Target, bacterial heat shock protein HspQ (the chain shown may be one domain of it): MKTAKFAIGQVVRHRLFSFRGIIFDVDPQFANTEEWYQSIPAEVRPNKDQPFYHLLAENSETEYIAYVSEQNLLEDDSDEPVRHPQIRDLFDRRPDGHYEPKRQSRH
Starting binder, a nanobody numbered sequentially along the chain: QVQLQESGGGLVQAGGSLRLTCALSERVSRGTVVGWFRQPPGKEREFVASLLWSVGSAHYTDSVKGRFTISRDNAENTLYLQMNSLKTEDTAVYYCAATPSGRFFTPASPDYWGQGTQVTVSS

Folding the sequences together gives this model.
């Protein structure tokens, strides 16, 4: 049984590449297509049998949706807010700086 | 793989409304972004609206905010674009598209496109 290490609303960063994001959904194991999986370079291709996270992601140039295995994520404890335009549609920011999903976006 | 088919285009007077429909041949992954693009006469294809399939969150280009609404019906596997208060500059071929999640730090381009449906707004 695989227990997810990270939670919805948590800010995470990629351990190898310069991007980070807010988790808005979690798959208990890889749930994209085989074609998508095989497009990952073999030397960094993750194990399918682990949680995969859907991120509202940003890098230095743009914002996008990323799909990342648990093995490639680290906590992001920076004070900087994530600037993805859809964050305001999906989350409220709490007084402690964490992001809480909006109730209507959980449907 | 997934095939997209638009319908609902046509001729409409300025100020009118149309609803575009996009049928998807099979379910998309939870992280897929679906959306609408348009190609005005003599111009390049441009972004109109997108929707995160799993949660229904939407994003719009500035020129259509407040006038267009993107939505989906998960049971019917269908994407919609409700277009209100249409203007002549909205005249274009409208395309449905699906974009898988990006890998690493690189955003993905739409991998799947429909054939397009013509929308013509007359004054």
């Amino acid at each position: 049984m695989k227990t997810a290490k990270f939670a919805i609303g948590q800010v995470v960063r990629h351990r190898l590449f310069s991007f980070r994001g807010i988790i808005f959904d979690v798959d208990p194991q890889f749930a994209n297509t085989e074609e998508w999986y095989q497009s990952i370079p073999a030397e960094v291709r993750p194990n399918k049998d682990q949680p995969f996270y859907h991120l509202l992601a940003e890098n230095s140039e743009t914002e996008y949706i990323a799909y990342v295995s648990e093995q490639n994520l680290l906590e992001d404890d920076s004070d900087e807010p994530v600037r993805h335009p859809q964050i305001r549609d999906l989350f409220d920011r709490r007084p402690d700086g964490h992001y809480e999903p909006k109730r209507q976006s959980r449907h | 793989q997934v095939q997209l088919q638009e319908s609902g285009g046509g001729l409409v007077q300025a100020g009118g409304s149309l609803r575009l429909t996009c049928a998807l041949s099979e379910r998309v992954s939870r992280g897929t972004v679906v959306g609408w693009f348009r190609q005005p006469p003599g111009k390049e294809r441009e972004f109109v609206a997108s929707l995160l399939w799993s949660v229904g969150s939407a994003h719009y280009t500035d020129s259509v905010k407040g006038r267009f609404t993107i939505s989906r019906d998960n049971a019917e596997n269908t994407l919609y674009l409700q277009m209100n208060s249409l203007k002549t500059e909205d005249t274009a071929v409208y395309y449905c598209a699906a974009t898988p999640s990006g890998r690493f730090f690189t955003p993905a381009s739409p991998d799947y496109w429909g054939q397009g449906t013509q929308v013509t707004v007359s004054s």
Neither the structures nor the binding outcomes below rest on laboratory measurement; all are computed predictions.

The L52V + F104V + P107I mutant's predicted grip on the target was looser than that of the starting nanobody, so the start remained the best design so far. In the start, Leu52 in the second binding loop (CDR2) lay against target Phe24 and Ile65. In CDR3, Phe104 met Phe17, Ile40 and Val44, with a backbone hydrogen bond to Tyr64, and Pro107 touched Thr62 and Tyr64. The mutant's interface was not modelled reliably, so its new contacts are unknown. Trimming Leu52 may have cost greasy surface, but the three changes cannot be separated.

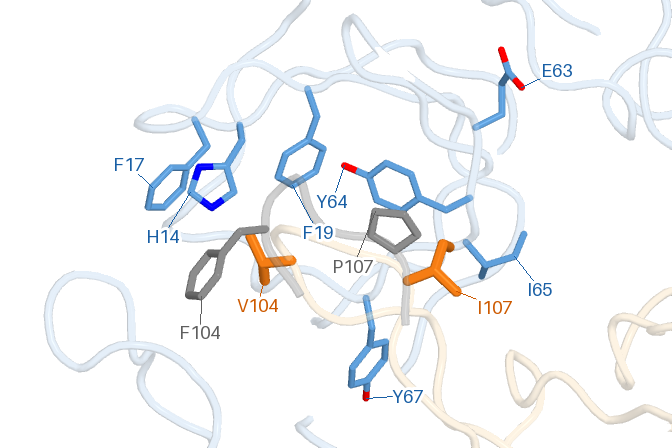
Close-up of F104V and P107I, with the old side chains gray, the new ones orange and target residues including Phe17, Phe19 and Tyr64 blue. The close-ups each come from a single predicted structure, whose polar contacts are dashed; the text counts only contacts that most of the models share.

Versus the starting nanobody, the F104P mutant was probably the stronger binder, and it became the best design so far. Phe104 gave up its contacts with target Phe17, Ile40 and Val44 and its backbone hydrogen bond to Tyr64; Pro104 rested on Thr62 and Tyr64 instead. Nearby, binder Arg103 lost a hydrogen bond to Ser39, Phe105 its contact with Phe17, and Pro107 its contact with Thr62. The contacts alone do not explain the predicted gain.

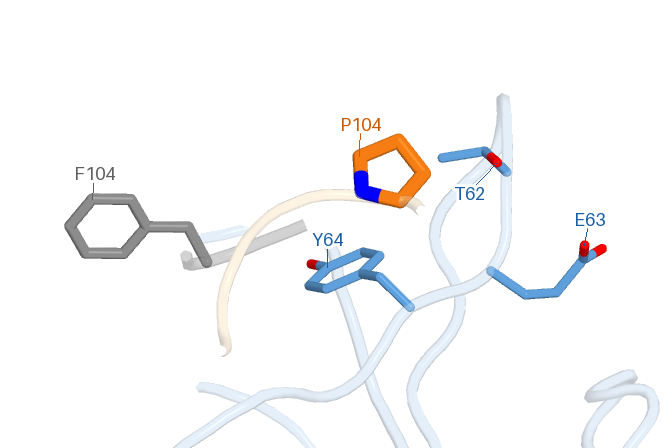
Close-up of F104P, with the old binder laid onto the new pose and target residues Thr62, Glu63 and Tyr64 drawn.

In this model, S29T + R30Y + G31Y appeared to leave the binder much worse at binding the target, and the changes were dropped. All three sit in CDR1. Arg30 had formed salt bridges with target Asp25 and Asp27, while Ser29 lay near Asn32 and Gly31 near His54 and Ile65, both only lightly. No dependable arrangement emerged for the new side chains. Tyrosine carries no positive charge to pair with the two aspartates, which may account for part of the loss.

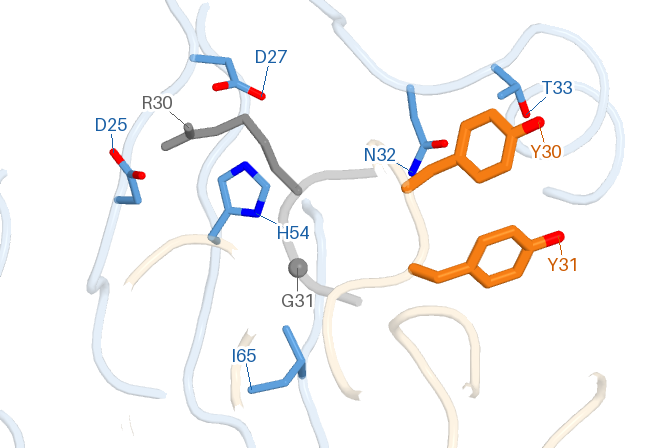
Close-up of R30Y and G31Y, laid onto the earlier design's pose, with target residues including Asp25, Asp27 and His54.

A single change was made in CDR2: S54N. The predicted outcome for binding was an improvement, and the mutant became the best design so far. Ser54 had only grazed target Phe24; Asn54 lay against Phe24 and Asp25 and hydrogen-bonded to Asp25 and His54. Binder Ser29 also gained a hydrogen bond to Asn32, and Val55 moved from Leu90 to Asp25, while Pro104 lost its contact with Thr62. The longer, polar asparagine probably suits this polar patch better than serine.

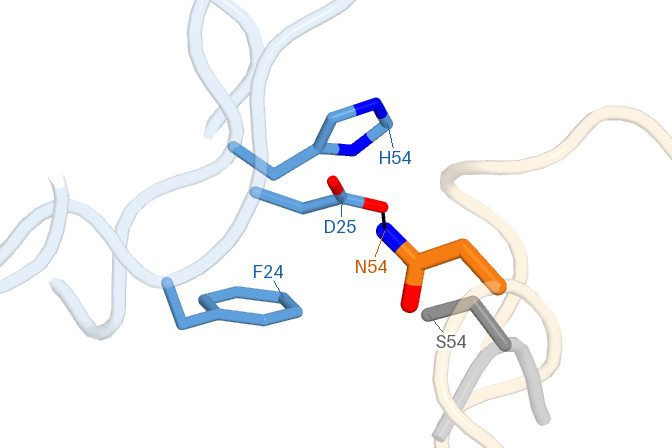
Close-up of S54N, with target residues Phe24, Asp25 and His54.

With N54H + H59G + G102S + R103V in place, predicted binding fell sharply, and the previous design was retained. Asn54 had its hydrogen bonds to target Asp25 and His54; His59, also in CDR2, touched Pro85 and Gln86 and hydrogen-bonded to Asp89. In CDR3, Gly102 shared a backbone-to-backbone hydrogen bond with Ile65, and Arg103 made slight contact with Tyr64 and Ile65. The replacements' contacts could not be resolved. A side chain at 102 may have crowded that backbone pairing, though any of the four changes could be responsible.

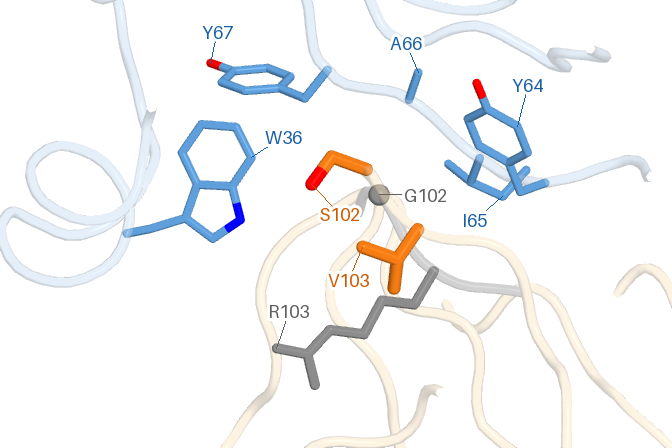
Close-up of G102S and R103V, with target residues including Trp36, Tyr64 and Ile65.

The R30K + N54D + R103Y mutant's grip on the target was predicted to be far looser than before, and it was set aside. Arg30 had bridged target Asp25 and Asp27, Asn54 had hydrogen-bonded to Asp25 and His54, and Arg103 had made only light contact with Tyr64 and Ile65. The modelled replacements had no trustworthy placement. Lysine keeps the positive charge at 30, but N54D introduces a negative charge where the old side chain met Asp25, so repulsion is a plausible contributor.

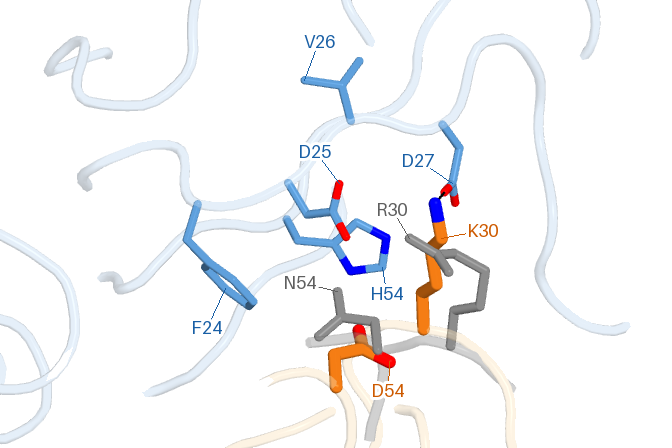
Close-up of R30K and N54D, with target residues including Asp25, Asp27 and His54.

Versus the best design so far, the S101M + G102R + P104G mutant was probably a much weaker binder, and it was not kept. These CDR3 positions had supplied a backbone hydrogen bond from Ser101 to target Trp36 along with side-chain contact, the backbone pairing of Gly102 with Ile65, and Pro104's contact with Tyr64. What replaced them is uncertain. Arginine is far bulkier than glycine and may not have fitted at 102, but the other two changes may also have contributed.

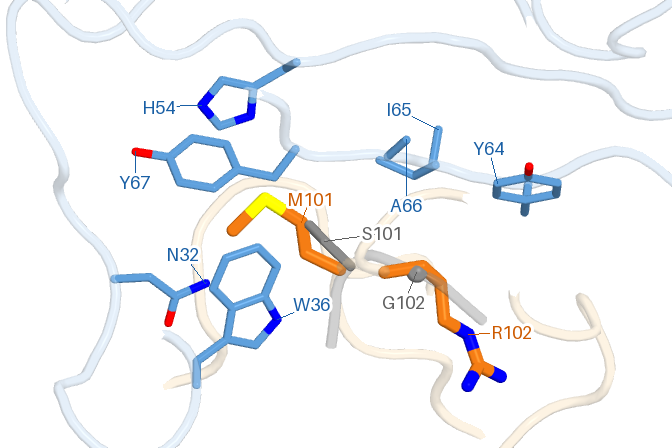
Close-up of S101M and G102R, with target residues including Trp36, Ile65 and Tyr67.

In this model, G31L + L52H + S57G appeared to leave the binder far worse at binding the target, so nothing was carried forward. Gly31 had sat lightly beside target His54 and Ile65, Leu52 had covered Phe24, Ile65 and Gln86, and Ser57 had touched Leu90. The mutant's own contacts were not defined. Histidine is more polar than leucine and probably a poorer match for Phe24 and Ile65, though that change was not tested alone.

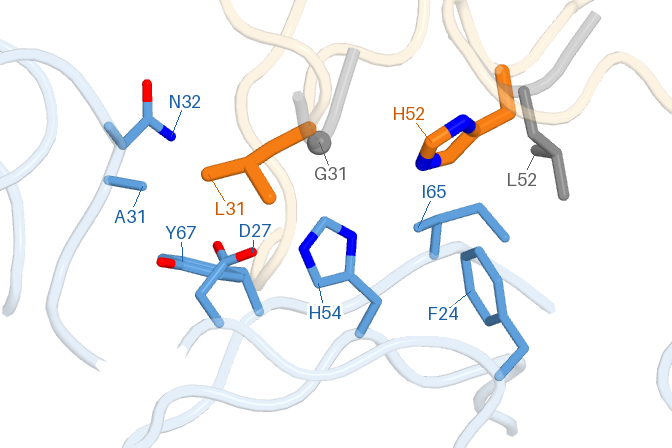
Close-up of G31L and L52H, with target residues including Phe24, His54 and Ile65.

Three changes were made to the binder: R30F + H59R + S101M. The predicted outcome for binding was a steep decline, and the best design so far stood. Arg30's salt bridges to target Asp25 and Asp27, His59's hydrogen bond to Asp89 and Ser101's backbone hydrogen bond to Trp36 were all at stake, and the model gave no firm replacement contacts. Phenylalanine cannot offer the two aspartates a positive charge, a likely part of the cost.

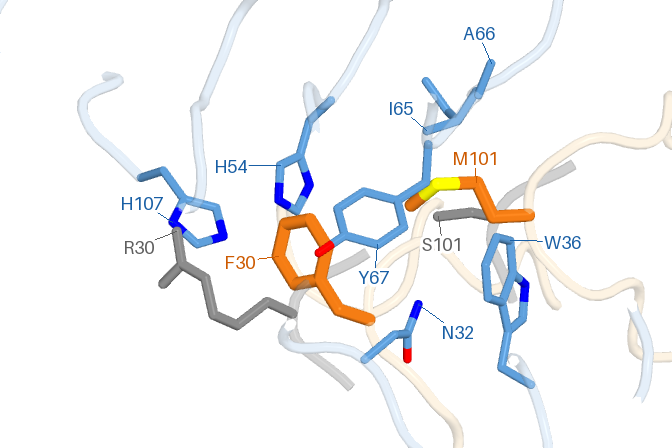
Close-up of R30F and S101M, with target residues including Trp36, Ile65 and Tyr67.

With S57A in place, predicted binding stayed about level, and the change was not adopted. Ser57 in CDR2 had touched target Leu90, and Ala57 did the same. The serine hydroxyl was making no listed hydrogen bond in this design, so its removal probably cost little.

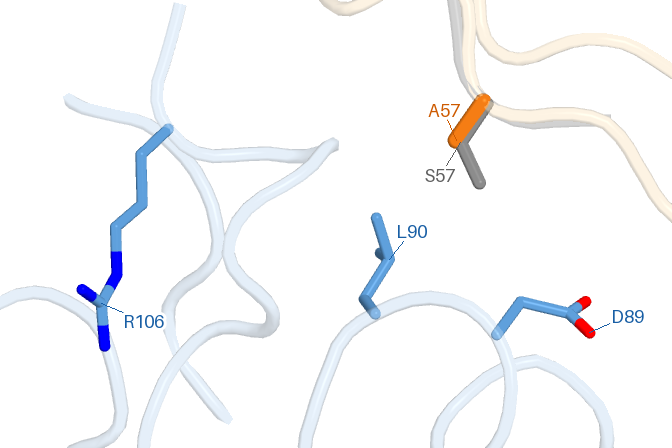
Close-up of S57A, with target residues Asp89, Leu90 and Arg106.

The V33T + S50G + G56D + R103P mutant's grip on the target was predicted to be far looser than before, and it was rejected. Val33 in CDR1 had lain against target Ile65; Ser50 in CDR2 had grazed Gln86, Gly56 had made no steady contact, and Arg103 had lightly met Tyr64 and Ile65. The new contacts were indeterminate. Threonine is more polar than valine and may suit Ile65 less well, but so slight a set of old contacts does not explain so large a loss.

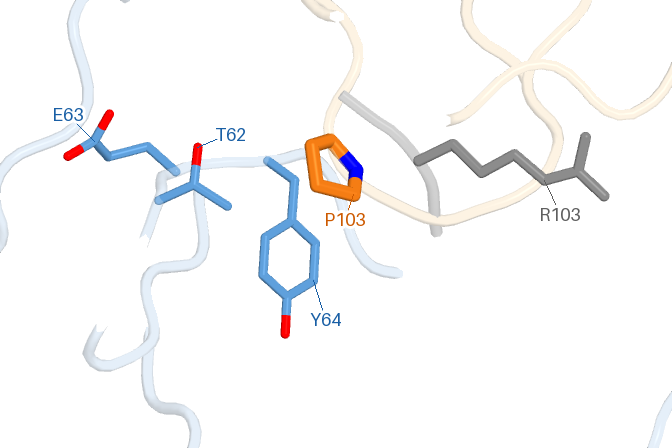
Close-up of R103P, with target residues Thr62, Glu63 and Tyr64.

Versus the best design so far, the G102A mutant was probably a much weaker binder, and glycine was kept. Gly102's backbone had paired with that of target Ile65, and no reliable pose showed whether the pairing survived. Since this was the only change, the predicted loss belongs to it: even alanine's small side chain seems to be too much here.

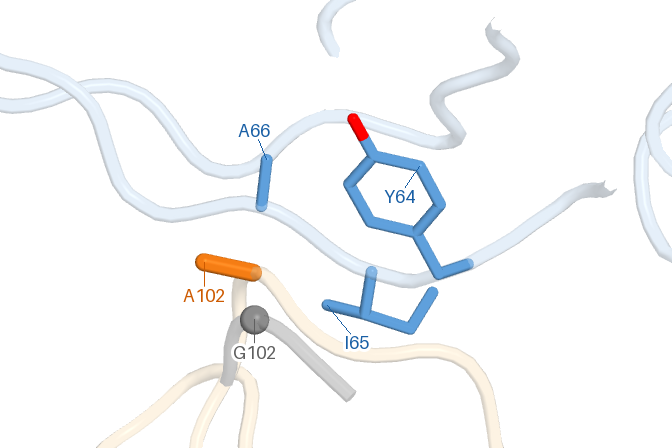
Close-up of G102A, with target residues Tyr64, Ile65 and Ala66.

In this model, V55Y + S57A + A58S + R103K appeared to leave the binder better at binding the target, making this the best design so far. Tyr55 kept Val55's contacts with target Phe24 and Asp25 and added a hydrogen bond to Asp25. Ala57 gained a backbone hydrogen bond to Gln86 and touched Asp89 as well as Leu90, while Ser58 hydrogen-bonded to Asp89 through both backbone and side chain. Lys103 stayed as lightly engaged as Arg103. Contacts from Ser29 to Asn32 and Val33 to Ile65 were lost. The added polar contacts in CDR2 may explain the gain, without showing which change mattered most.

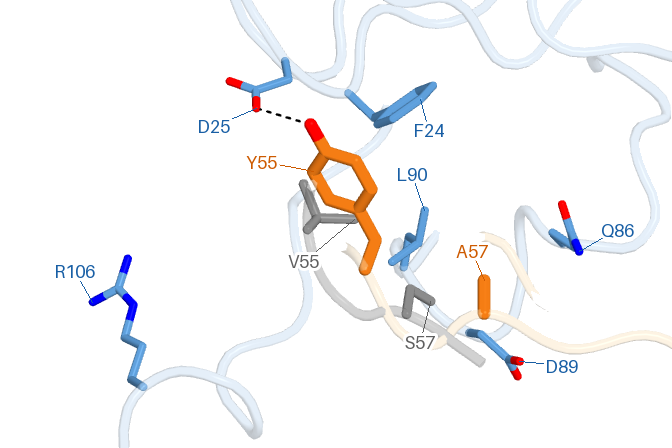
Close-up of V55Y and S57A, with target residues including Asp25, Gln86 and Asp89.

Four changes were then made: R30K + A57N + S101R + K103E. The predicted outcome for binding was a severe decline, and all were discarded. They replaced Arg30, which bridged target Asp25 and Asp27; Ala57, set against Gln86, Asp89 and Leu90; Ser101, bonded through its backbone to Trp36 and touching Ile65; and the lightly placed Lys103. No new contact could be assigned with confidence. Arginine is much larger than serine and may have fitted poorly at 101, but the loss cannot be pinned on one change.

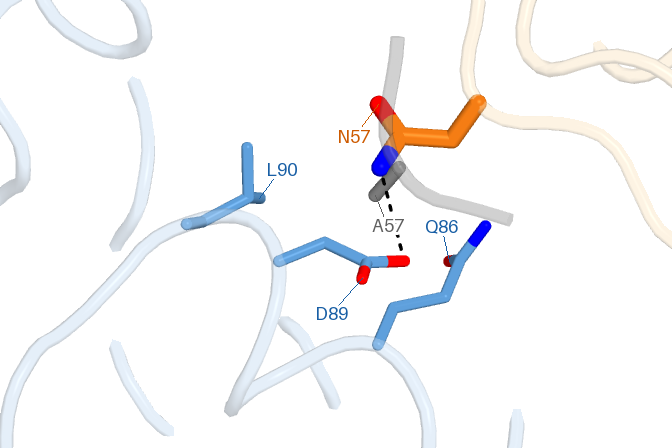
Close-up of A57N, with target residues Gln86, Asp89 and Leu90.

With S58R + H59A + S101T in place, predicted binding rose, and the mutant became the best design so far. Arg58 kept the backbone hydrogen bond to target Asp89 and added a salt bridge to it. Ala59 still touched Pro85. Thr101 kept its backbone hydrogen bond to Trp36, touched Trp36 and Tyr67, and used its side chain to hydrogen-bond to the backbone of Ile65. The opposite charges of Arg58 and Asp89 offer a likely reason, though the three changes were not separated.

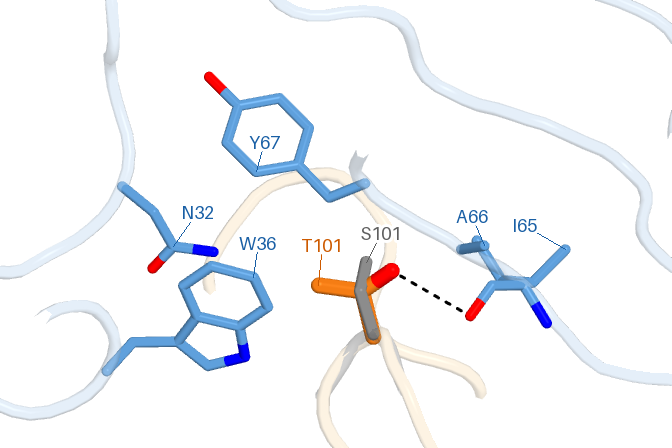
Close-up of S101T, with target residues including Trp36, Ile65 and Tyr67.

The S29G mutant's grip on the target was predicted to be about as tight as before, and the change was not adopted. Ser29 in CDR1 had only brushed target Asn32, and Gly29 made no steady contact. So little was lost that a level result is unsurprising.

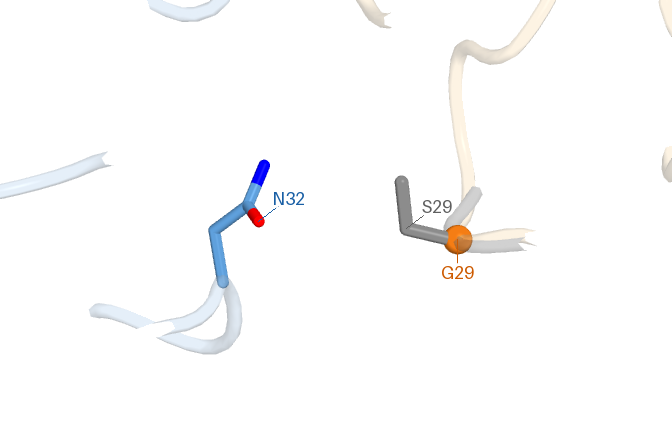
Close-up of S29G, with target residue Asn32.

The overall best was therefore the S58R + H59A + S101T mutant, with the earlier accepted changes retained; it was predicted to bind far better than the start: QVQLQESGGGLVQAGGSLRLTCALSERVSRGTVVGWFRQPPGKEREFVASLLWNYGARAYTDSVKGRFTISRDNAENTLYLQMNSLKTEDTAVYYCAATPTGKPFTPASPDYWGQGTQVTVSS

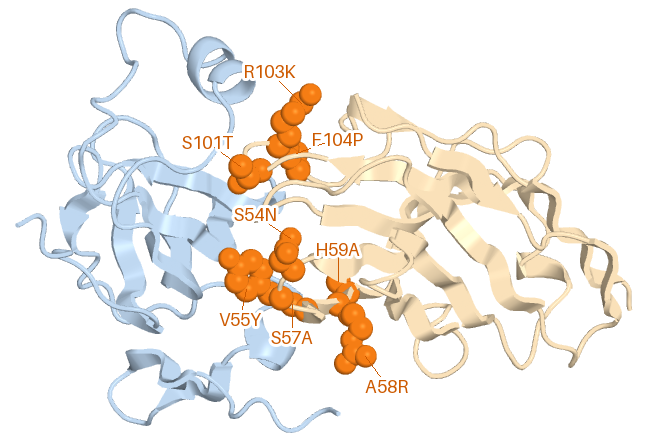
The whole final complex, with the target pale blue, the binder pale orange and the side chains that differ from the start shown as orange spheres.

For this target, the predictions favor a positive charge at binder position 30 to meet Asp25 and Asp27. Arginine was the residue in every leading design; tyrosine, phenylalanine and lysine appeared only in losing combinations. They most clearly favor glycine at 102, where alanine alone was costly. In CDR2, they favor a greasy Leu52 against Phe24 and Ile65, asparagine over serine at 54, and, less certainly because the changes came together, Tyr55 near Asp25 and Arg58 paired with Asp89. Small Ala57 and Ala59 were compatible with the best design. In CDR3, proline was favored over phenylalanine at 104, and threonine at 101 arrived with a gain, whereas methionine and arginine there came only with losses. Position 29 seems to matter little. The main things to avoid are any side chain at 102, loss of the charge at 30 and, more tentatively, an acid at 54 beside Asp25.